The target is an MBL fold metallo-hydrolase from Chloroflexota.

Target sequence: MEIMWLGHAAFRLRGRGQTIYIDPVEMEYCEAKAKHLFDSPEKADIILLTHHHTDHCNLDSFKRMRTPSTVIVGPQGCREKLPAVLHEVAPGDAVTIGGTTIRAVHAYNITRQRAPGTPFHPRGSGVGYVVTVDGQTVYHAGDTEPIPEMADIGGVDVALLPVDDQYTMSPEEAMQCAVTVKAKVVIPMHYFDTSLERVLEAARATPDVQVRAMTVGDVAKL

Starting binder, an 84-residue minibinder: SRLEEELREMAREFVDIISRIESPEFRAERRERFEREFREFLKRKGIKNPRARWELEDLFFEYLDNPGDEELLREIVEIIEKNQ

Every structure and binding outcome here is a computer prediction, with nothing measured in the lab.

## Design 1: E25D+P50A

E25D+P50A is expected to leave affinity about where it is in the starting binder, our first template. Both mutations shorten a side chain. Glu25, on the binder's second helix, rests against the target's Pro83, while Pro50, on the third, rests against the target's Glu28. Asp25 and Ala50 only graze those partners, which suggests that neither contact contributes much. The template stays.

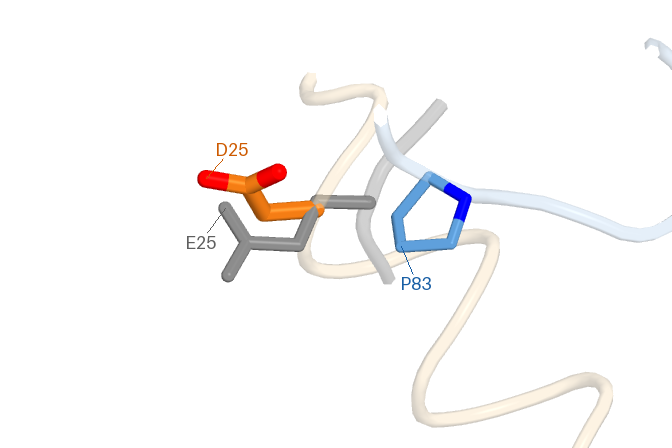
E25D beside target Pro83, with the old side chain in gray, the new one in orange and the target in blue. Only one of the repeated predictions is pictured each time, with dashes for its possible hydrogen bonds; the description keeps to bonds found in a majority of the models.

## Design 2: D58K+E62V

D58K+E62V is strongly disfavored by the calculation. In the template's third helix, Asp58 lies against target His53 and hydrogen-bonds to Thr54, and Glu62 forms a salt bridge with target Arg114. Valine cannot make that bridge, and lysine brings a longer side chain of opposite charge. The variant has no reliable predicted placement on the target, so its new contacts are unknown, and either mutation could be responsible.

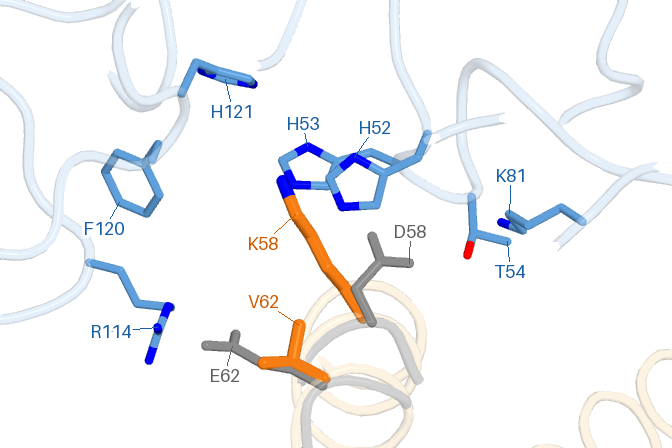
D58K+E62V laid onto the earlier design's pose, near target His53, Thr54 and Arg114.

## Design 3: R51G+D58I

R51G+D58I has essentially no predicted effect. Binder Arg51 gives up a hydrogen bond to Gln166, a salt bridge to Asp193 and packing against Tyr167 and Phe192, leaving Gly51 with a backbone hydrogen bond to Tyr167. Ile58 still meets target His53 but cannot hydrogen-bond to Thr54.

New contacts may offset these losses: binder Lys43 pairs with target Glu28, Asn49 bonds to Asp193, and Pro50 reaches Tyr29. Neither mutation is kept.

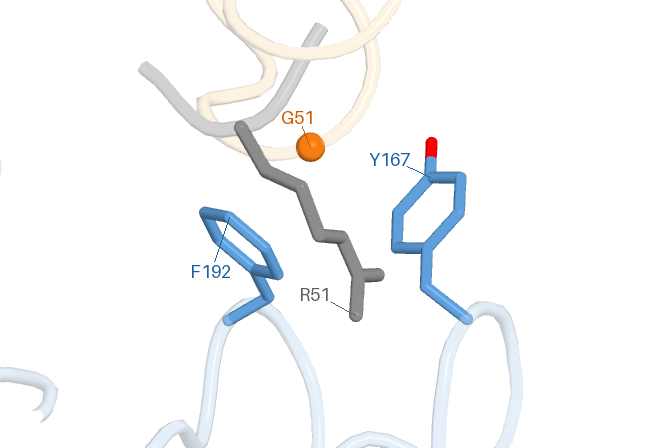
R51G near target Tyr167 and Phe192, with the old binder laid onto the new pose.

## Design 4: P50T

P50T comes out neutral in the calculation. Threonine preserves proline's packing against target Glu28, and its hydroxyl adds a hydrogen bond. Such a bond may gain little because both partners must give up water to form it. Pro50 stays.

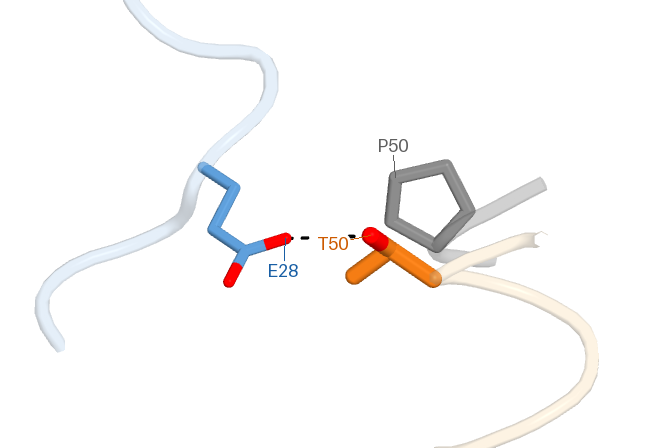
P50T next to target Glu28.

## Design 5: E32Q

E32Q is expected to enhance affinity. Glu32, on the binder's second helix, lies against target Leu59 and Asp60. It makes a salt bridge with Lys63, but also holds its negative charge close to that of Asp60.

Glutamine has nearly the same shape and no charge. It loses the bridge, keeps the packing, and hydrogen-bonds to the Asp60 side chain and the backbones of both Leu59 and Asp60. Binder Arg36 also gains a salt bridge to Asp60. Trading repulsion for hydrogen bonds is the likely benefit, and this design becomes the template.

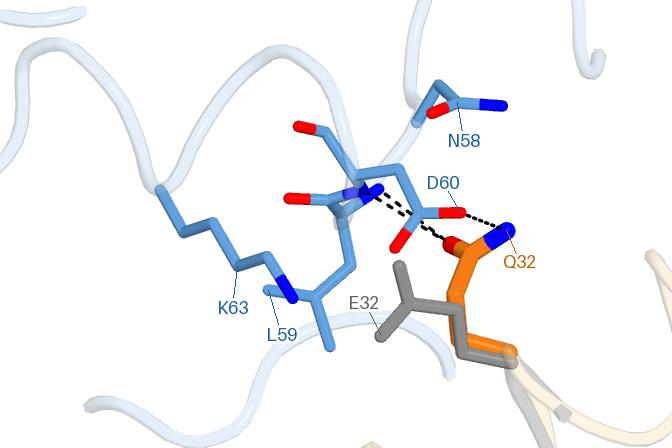
E32Q among target Leu59, Asp60 and Lys63.

## Design 6: A28L+E55N

For A28L+E55N, the predicted effect is negative. Binder Ala28 sits against the target's Leu82 and Pro83, and the larger leucine also reaches Lys81. On the third helix, Glu55 packs against and hydrogen-bonds to target Tyr167, whereas the shorter asparagine finds no lasting partner.

Binder Arg39 gains a bridge to Asp60, but Glu25 slips off Pro83 and Gln32 no longer packs against Asp60. Crowding by leucine or the lost Tyr167 contact could explain the decline. Both mutations are dropped.

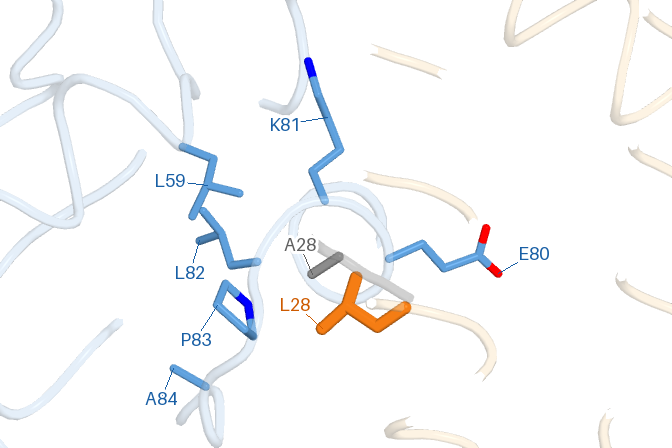
A28L against target Lys81, Leu82 and Pro83.

## Design 7: D58N

D58N is expected neither to help nor to hurt. Asparagine keeps the contact with target His53 and the hydrogen bonds to the side chain and backbone of Thr54. It also removes a negative charge from beside target Asp55. Given design 5, that might look promising, but here no new bonds accompany the change. The template keeps Asp58.

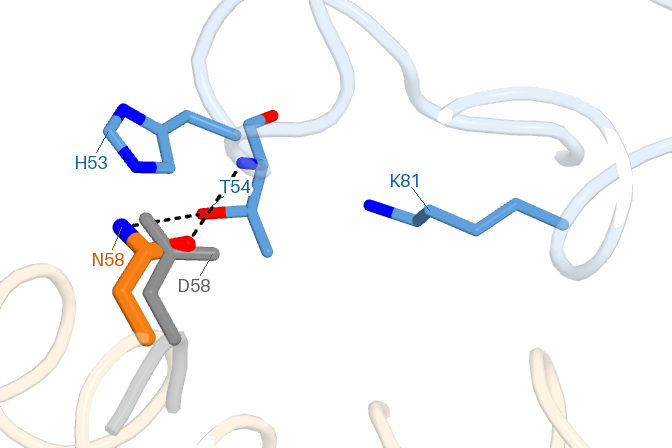
D58N beside target His53 and Thr54.

## Design 8: W54H+F61D

W54H+F61D is strongly favored by the calculation. Both positions lie on the binder's third helix. Trp54 packs against target Asp55 and Phe192, and the smaller histidine keeps both while adding Tyr167. Phe61 has no consistent partner, but Asp61 meets target Thr54 and forms a salt bridge with Lys81.

The neighbors adjust too. Binder Pro50 moves from target Glu28 to Tyr29, and Arg51 gains a salt bridge and a backbone hydrogen bond with Asp164. Less bulk at 54 may let the helix settle in while Asp61 supplies a complementary charge, though their contributions cannot be separated. This is the new template.

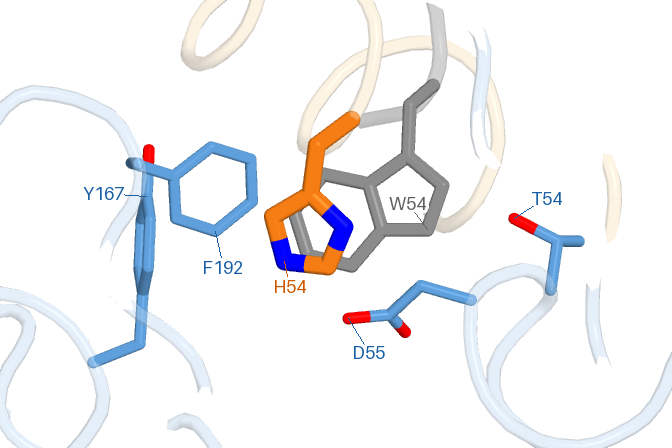
W54H among target Asp55, Tyr167 and Phe192.

## Design 9: E29L

E29L is expected to hurt binding. Glu29, on the binder's second helix, only brushes target Leu59, and leucine gets no closer, so the added hydrophobic surface finds little to cover. Meanwhile, binder Gln32 loses its hydrogen bond to the Leu59 backbone. That indirect loss may be the cost, since the contacts at 29 explain little. Glu29 stays.

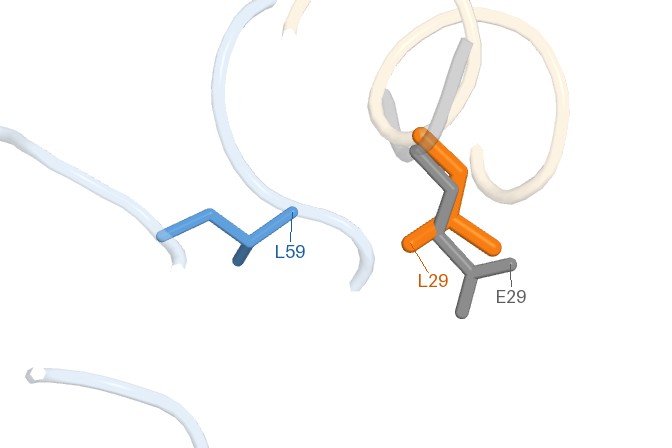
E29L near target Leu59.

## Design 10: L59W+E75Q

L59W+E75Q is disfavored by the calculation. Both binder positions face the target loop bearing Arg114. Leu59 packs against that arginine, and tryptophan extends the contact to Ala115. Glu75, on the fourth helix, forms a salt bridge with Arg114, while neutral Gln75 makes no stable contact. The extra packing may not repay the lost charge pair, or the large ring may itself fit poorly. The template is unchanged.

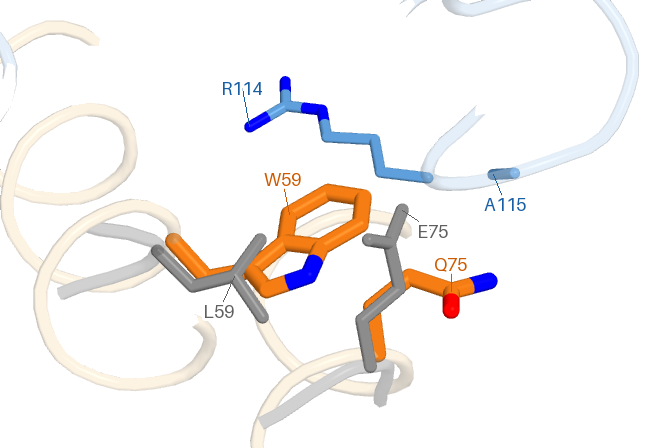
L59W+E75Q by target Arg114 and Ala115.

## Design 11: K43N+R51V

K43N+R51V is expected to reduce affinity sharply. Binder Lys43 pairs with target Glu28, a link that asparagine loses. Arg51 now bridges to target Asp164 and Asp193, hydrogen-bonds to Gln166 and Thr194, and lies against Tyr167 and Phe192. Valine retains some packing and the backbone bond to Tyr167, but none of the side chain's polar interactions. Binder Gln32 and Glu55 lose hydrogen bonds as well.

Design 3 tolerated losing Arg51, but that was before it engaged Asp164, and new contacts appeared there. It may matter more in this template, although Lys43 is lost too. Both mutations are discarded.

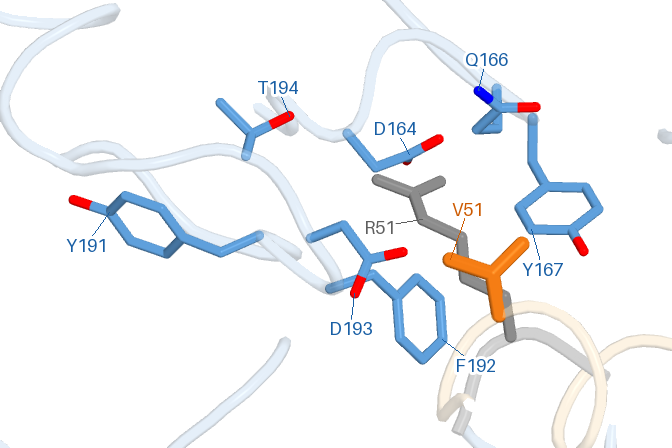
R51V facing target Asp164, Gln166, Tyr167, Phe192 and Asp193.

## Design 12: R51K+L59F

The predicted effect of R51K+L59F is strongly negative. Lysine keeps the positive charge, the bridge to target Asp193 and the hydrogen bond to Gln166, yet loses the bonds to Asp164, Thr194 and Tyr167. Its single amino group probably cannot serve as many partners as arginine's broad guanidinium.

Phe59 packs against target Arg114 just as leucine does, and binder Lys43 loses its bridge to Glu28. The thinner network at 51 is a plausible cause, but phenylalanine may contribute. The template stands.

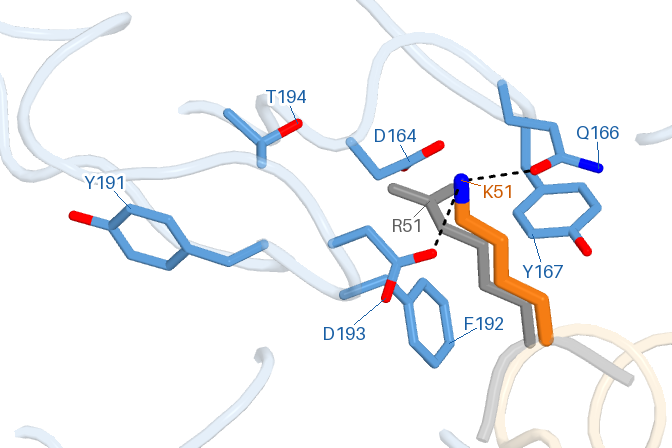
R51K facing target Asp164, Gln166, Asp193 and Thr194.

## Design 13: H54Y

H54Y is expected to reduce affinity. Tyrosine leaves histidine's place against target Asp55, Tyr167 and Phe192, instead touching Met27 and Thr54 and hydrogen-bonding to the Glu28 backbone. Binder Pro50 loses Tyr29, and Arg51 loses Asp164, undoing contacts that appeared when Trp54 was replaced in design 8. A large ring here seems to keep this end of the helix from seating well. His54 is retained.

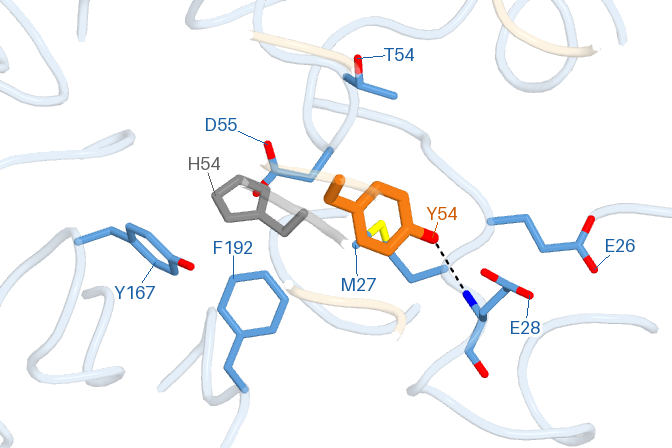
H54Y with target Met27, Glu28, Thr54, Asp55, Tyr167 and Phe192.

## Design 14: Q32M+E75H

Q32M+E75H is expected to hurt binding substantially. Methionine still lies against target Leu59 and Asp60, but cannot reproduce glutamine's hydrogen bonds. His75 only skims target Arg114, where glutamate made a salt bridge, and binder Asp61 loses touch with Thr54. Polar links disappear at two separate patches, and either loss or both could account for the drop. Neither mutation is carried forward.

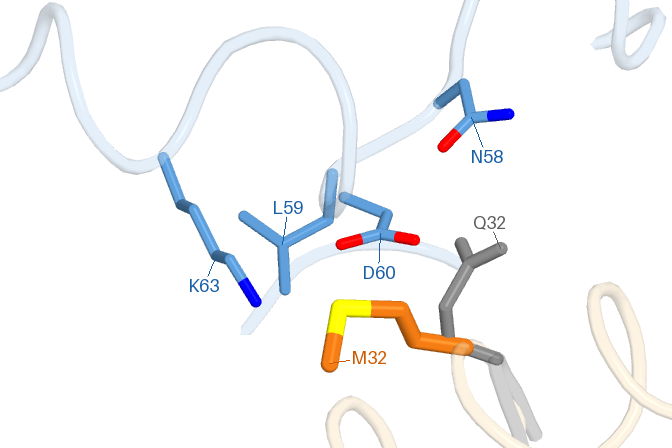
Q32M against target Leu59 and Asp60.

## Design 15: E35L+H54V

For E35L+H54V, the predicted effect is positive. Position 35, on the binder's second helix, makes only glancing contact with target Thr54 as either glutamate or leucine. Val54 keeps histidine's packing against target Asp55 and Phe192 but lets go of Tyr167. Binder Pro50 now reaches Phe192 too, while Asp61 comes away from Thr54.

A compact hydrophobic residue at 54 may help the helix close against Phe192, consistent with the earlier results there. Leu35 could also help, perhaps by stabilizing its helix. The pair goes forward as the template.

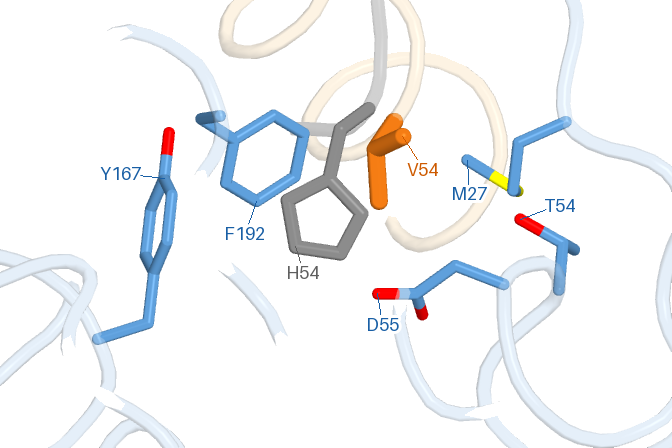
H54V near target Asp55, Tyr167 and Phe192.

## Design 16: E25A+D58N

E25A+D58N leaves predicted affinity about the same. Alanine still touches target Pro83, so glutamate's length and charge appear unnecessary for that contact. Asn58 preserves the interactions with target His53 and Thr54, and binder Ala28 picks up a contact with Lys81. The template does not change.

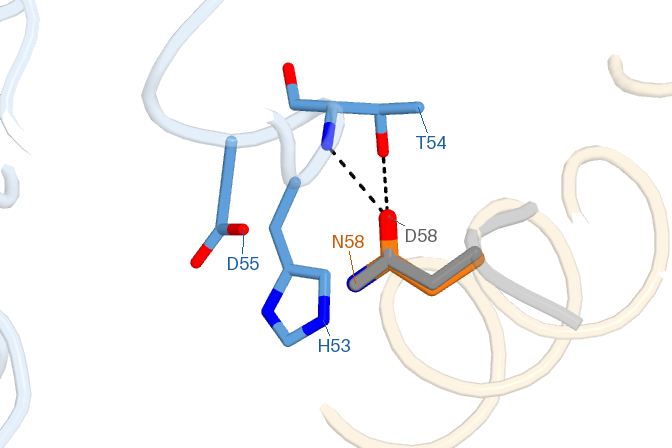
D58N near target His53, Thr54 and Asp55.

## Design 17: P50L+L72R

P50L+L72R is disfavored by the calculation. Leu50 packs against the same target rings as proline, Tyr29 and Phe192. On the binder's fourth helix, Leu72 hardly reaches target Arg114, and arginine there brings two positive charges together. Binder Glu55 and Glu57 also lose their packing against Tyr167 and Thr54, respectively. Repulsion is a reasonable suspect, though replacing the rigid proline may also shift the third helix. Both mutations are left behind.

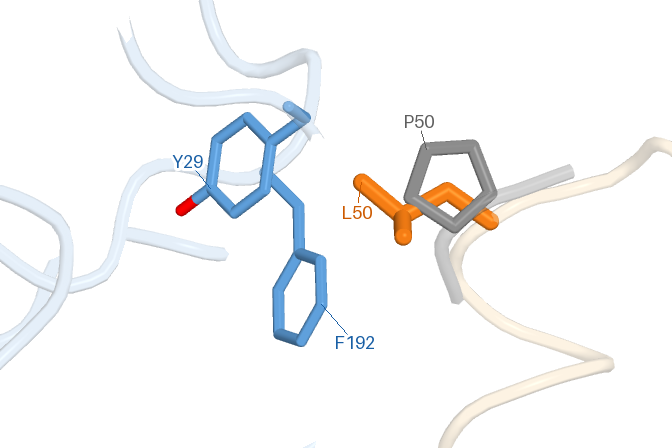
P50L against target Tyr29 and Phe192.

## Design 18: D58N

D58N alone on the current template has no appreciable predicted effect. As in design 7, the amide maintains the packing against target His53 and the hydrogen bonds to Thr54. Removing the charge near target Asp55 again brings no clear gain, so Asp58 remains.

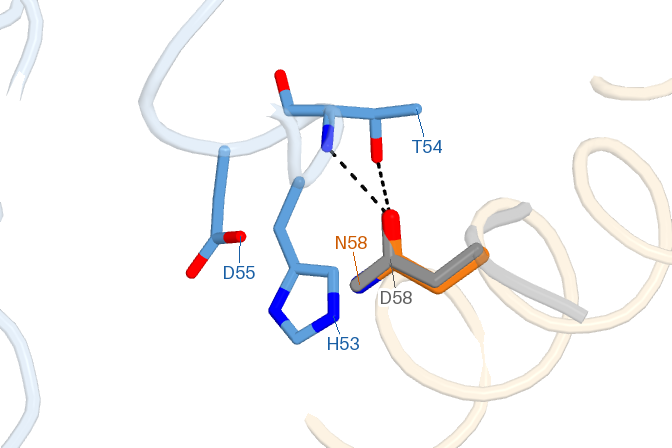
D58N alongside target His53, Thr54 and Asp55.

## What the predictions favor

The best binder is design 15, which carries E32Q+E35L+W54V+F61D relative to the start. Its predicted binding is far better than the starting binder's, and its interface is modelled with confidence.

Final sequence: SRLEEELREMAREFVDIISRIESPEFRAERRQRFLREFREFLKRKGIKNPRARVELEDLFDEYLDNPGDEELLREIVEIIEKNQ

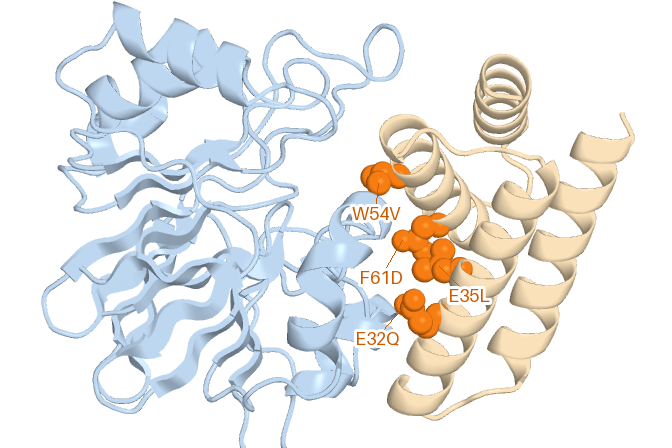
The final complex, with the target in pale blue, the binder in pale orange and the side chains that differ from the start as orange spheres.

The predictions favor a binder whose third helix carries most of the interface. In the final arrangement, arginine at 51 reaches the target's Asp164 and Asp193 and the polar groups around them, and designs with lysine or valine there fare much worse. Position 54 suits a smaller side chain, valine or histidine, against target Asp55 and Phe192. Position 58 accepts aspartate or asparagine equally well beside target His53 and Thr54.

On the second helix, the clearest preference is for glutamine at 32, a neutral hydrogen-bonding partner for target Leu59 and Asp60. Complementary charges surround these contacts: binder Asp61 faces Lys81, Glu62 and Glu75 face Arg114, Arg36 faces Asp60, and Lys43 and Arg53 face Glu28. None of these bridges is tested alone, so their individual worth is uncertain. Binder position 25 appears forgiving.

The calculations argue against large rings at 54, an acid at 32 and leucine at 29. More tentatively, since the evidence comes from paired mutations, they discourage extra bulk at 28 or 59, lysine at 58, and either removing the acids around target Arg114 or placing a positive charge beside it.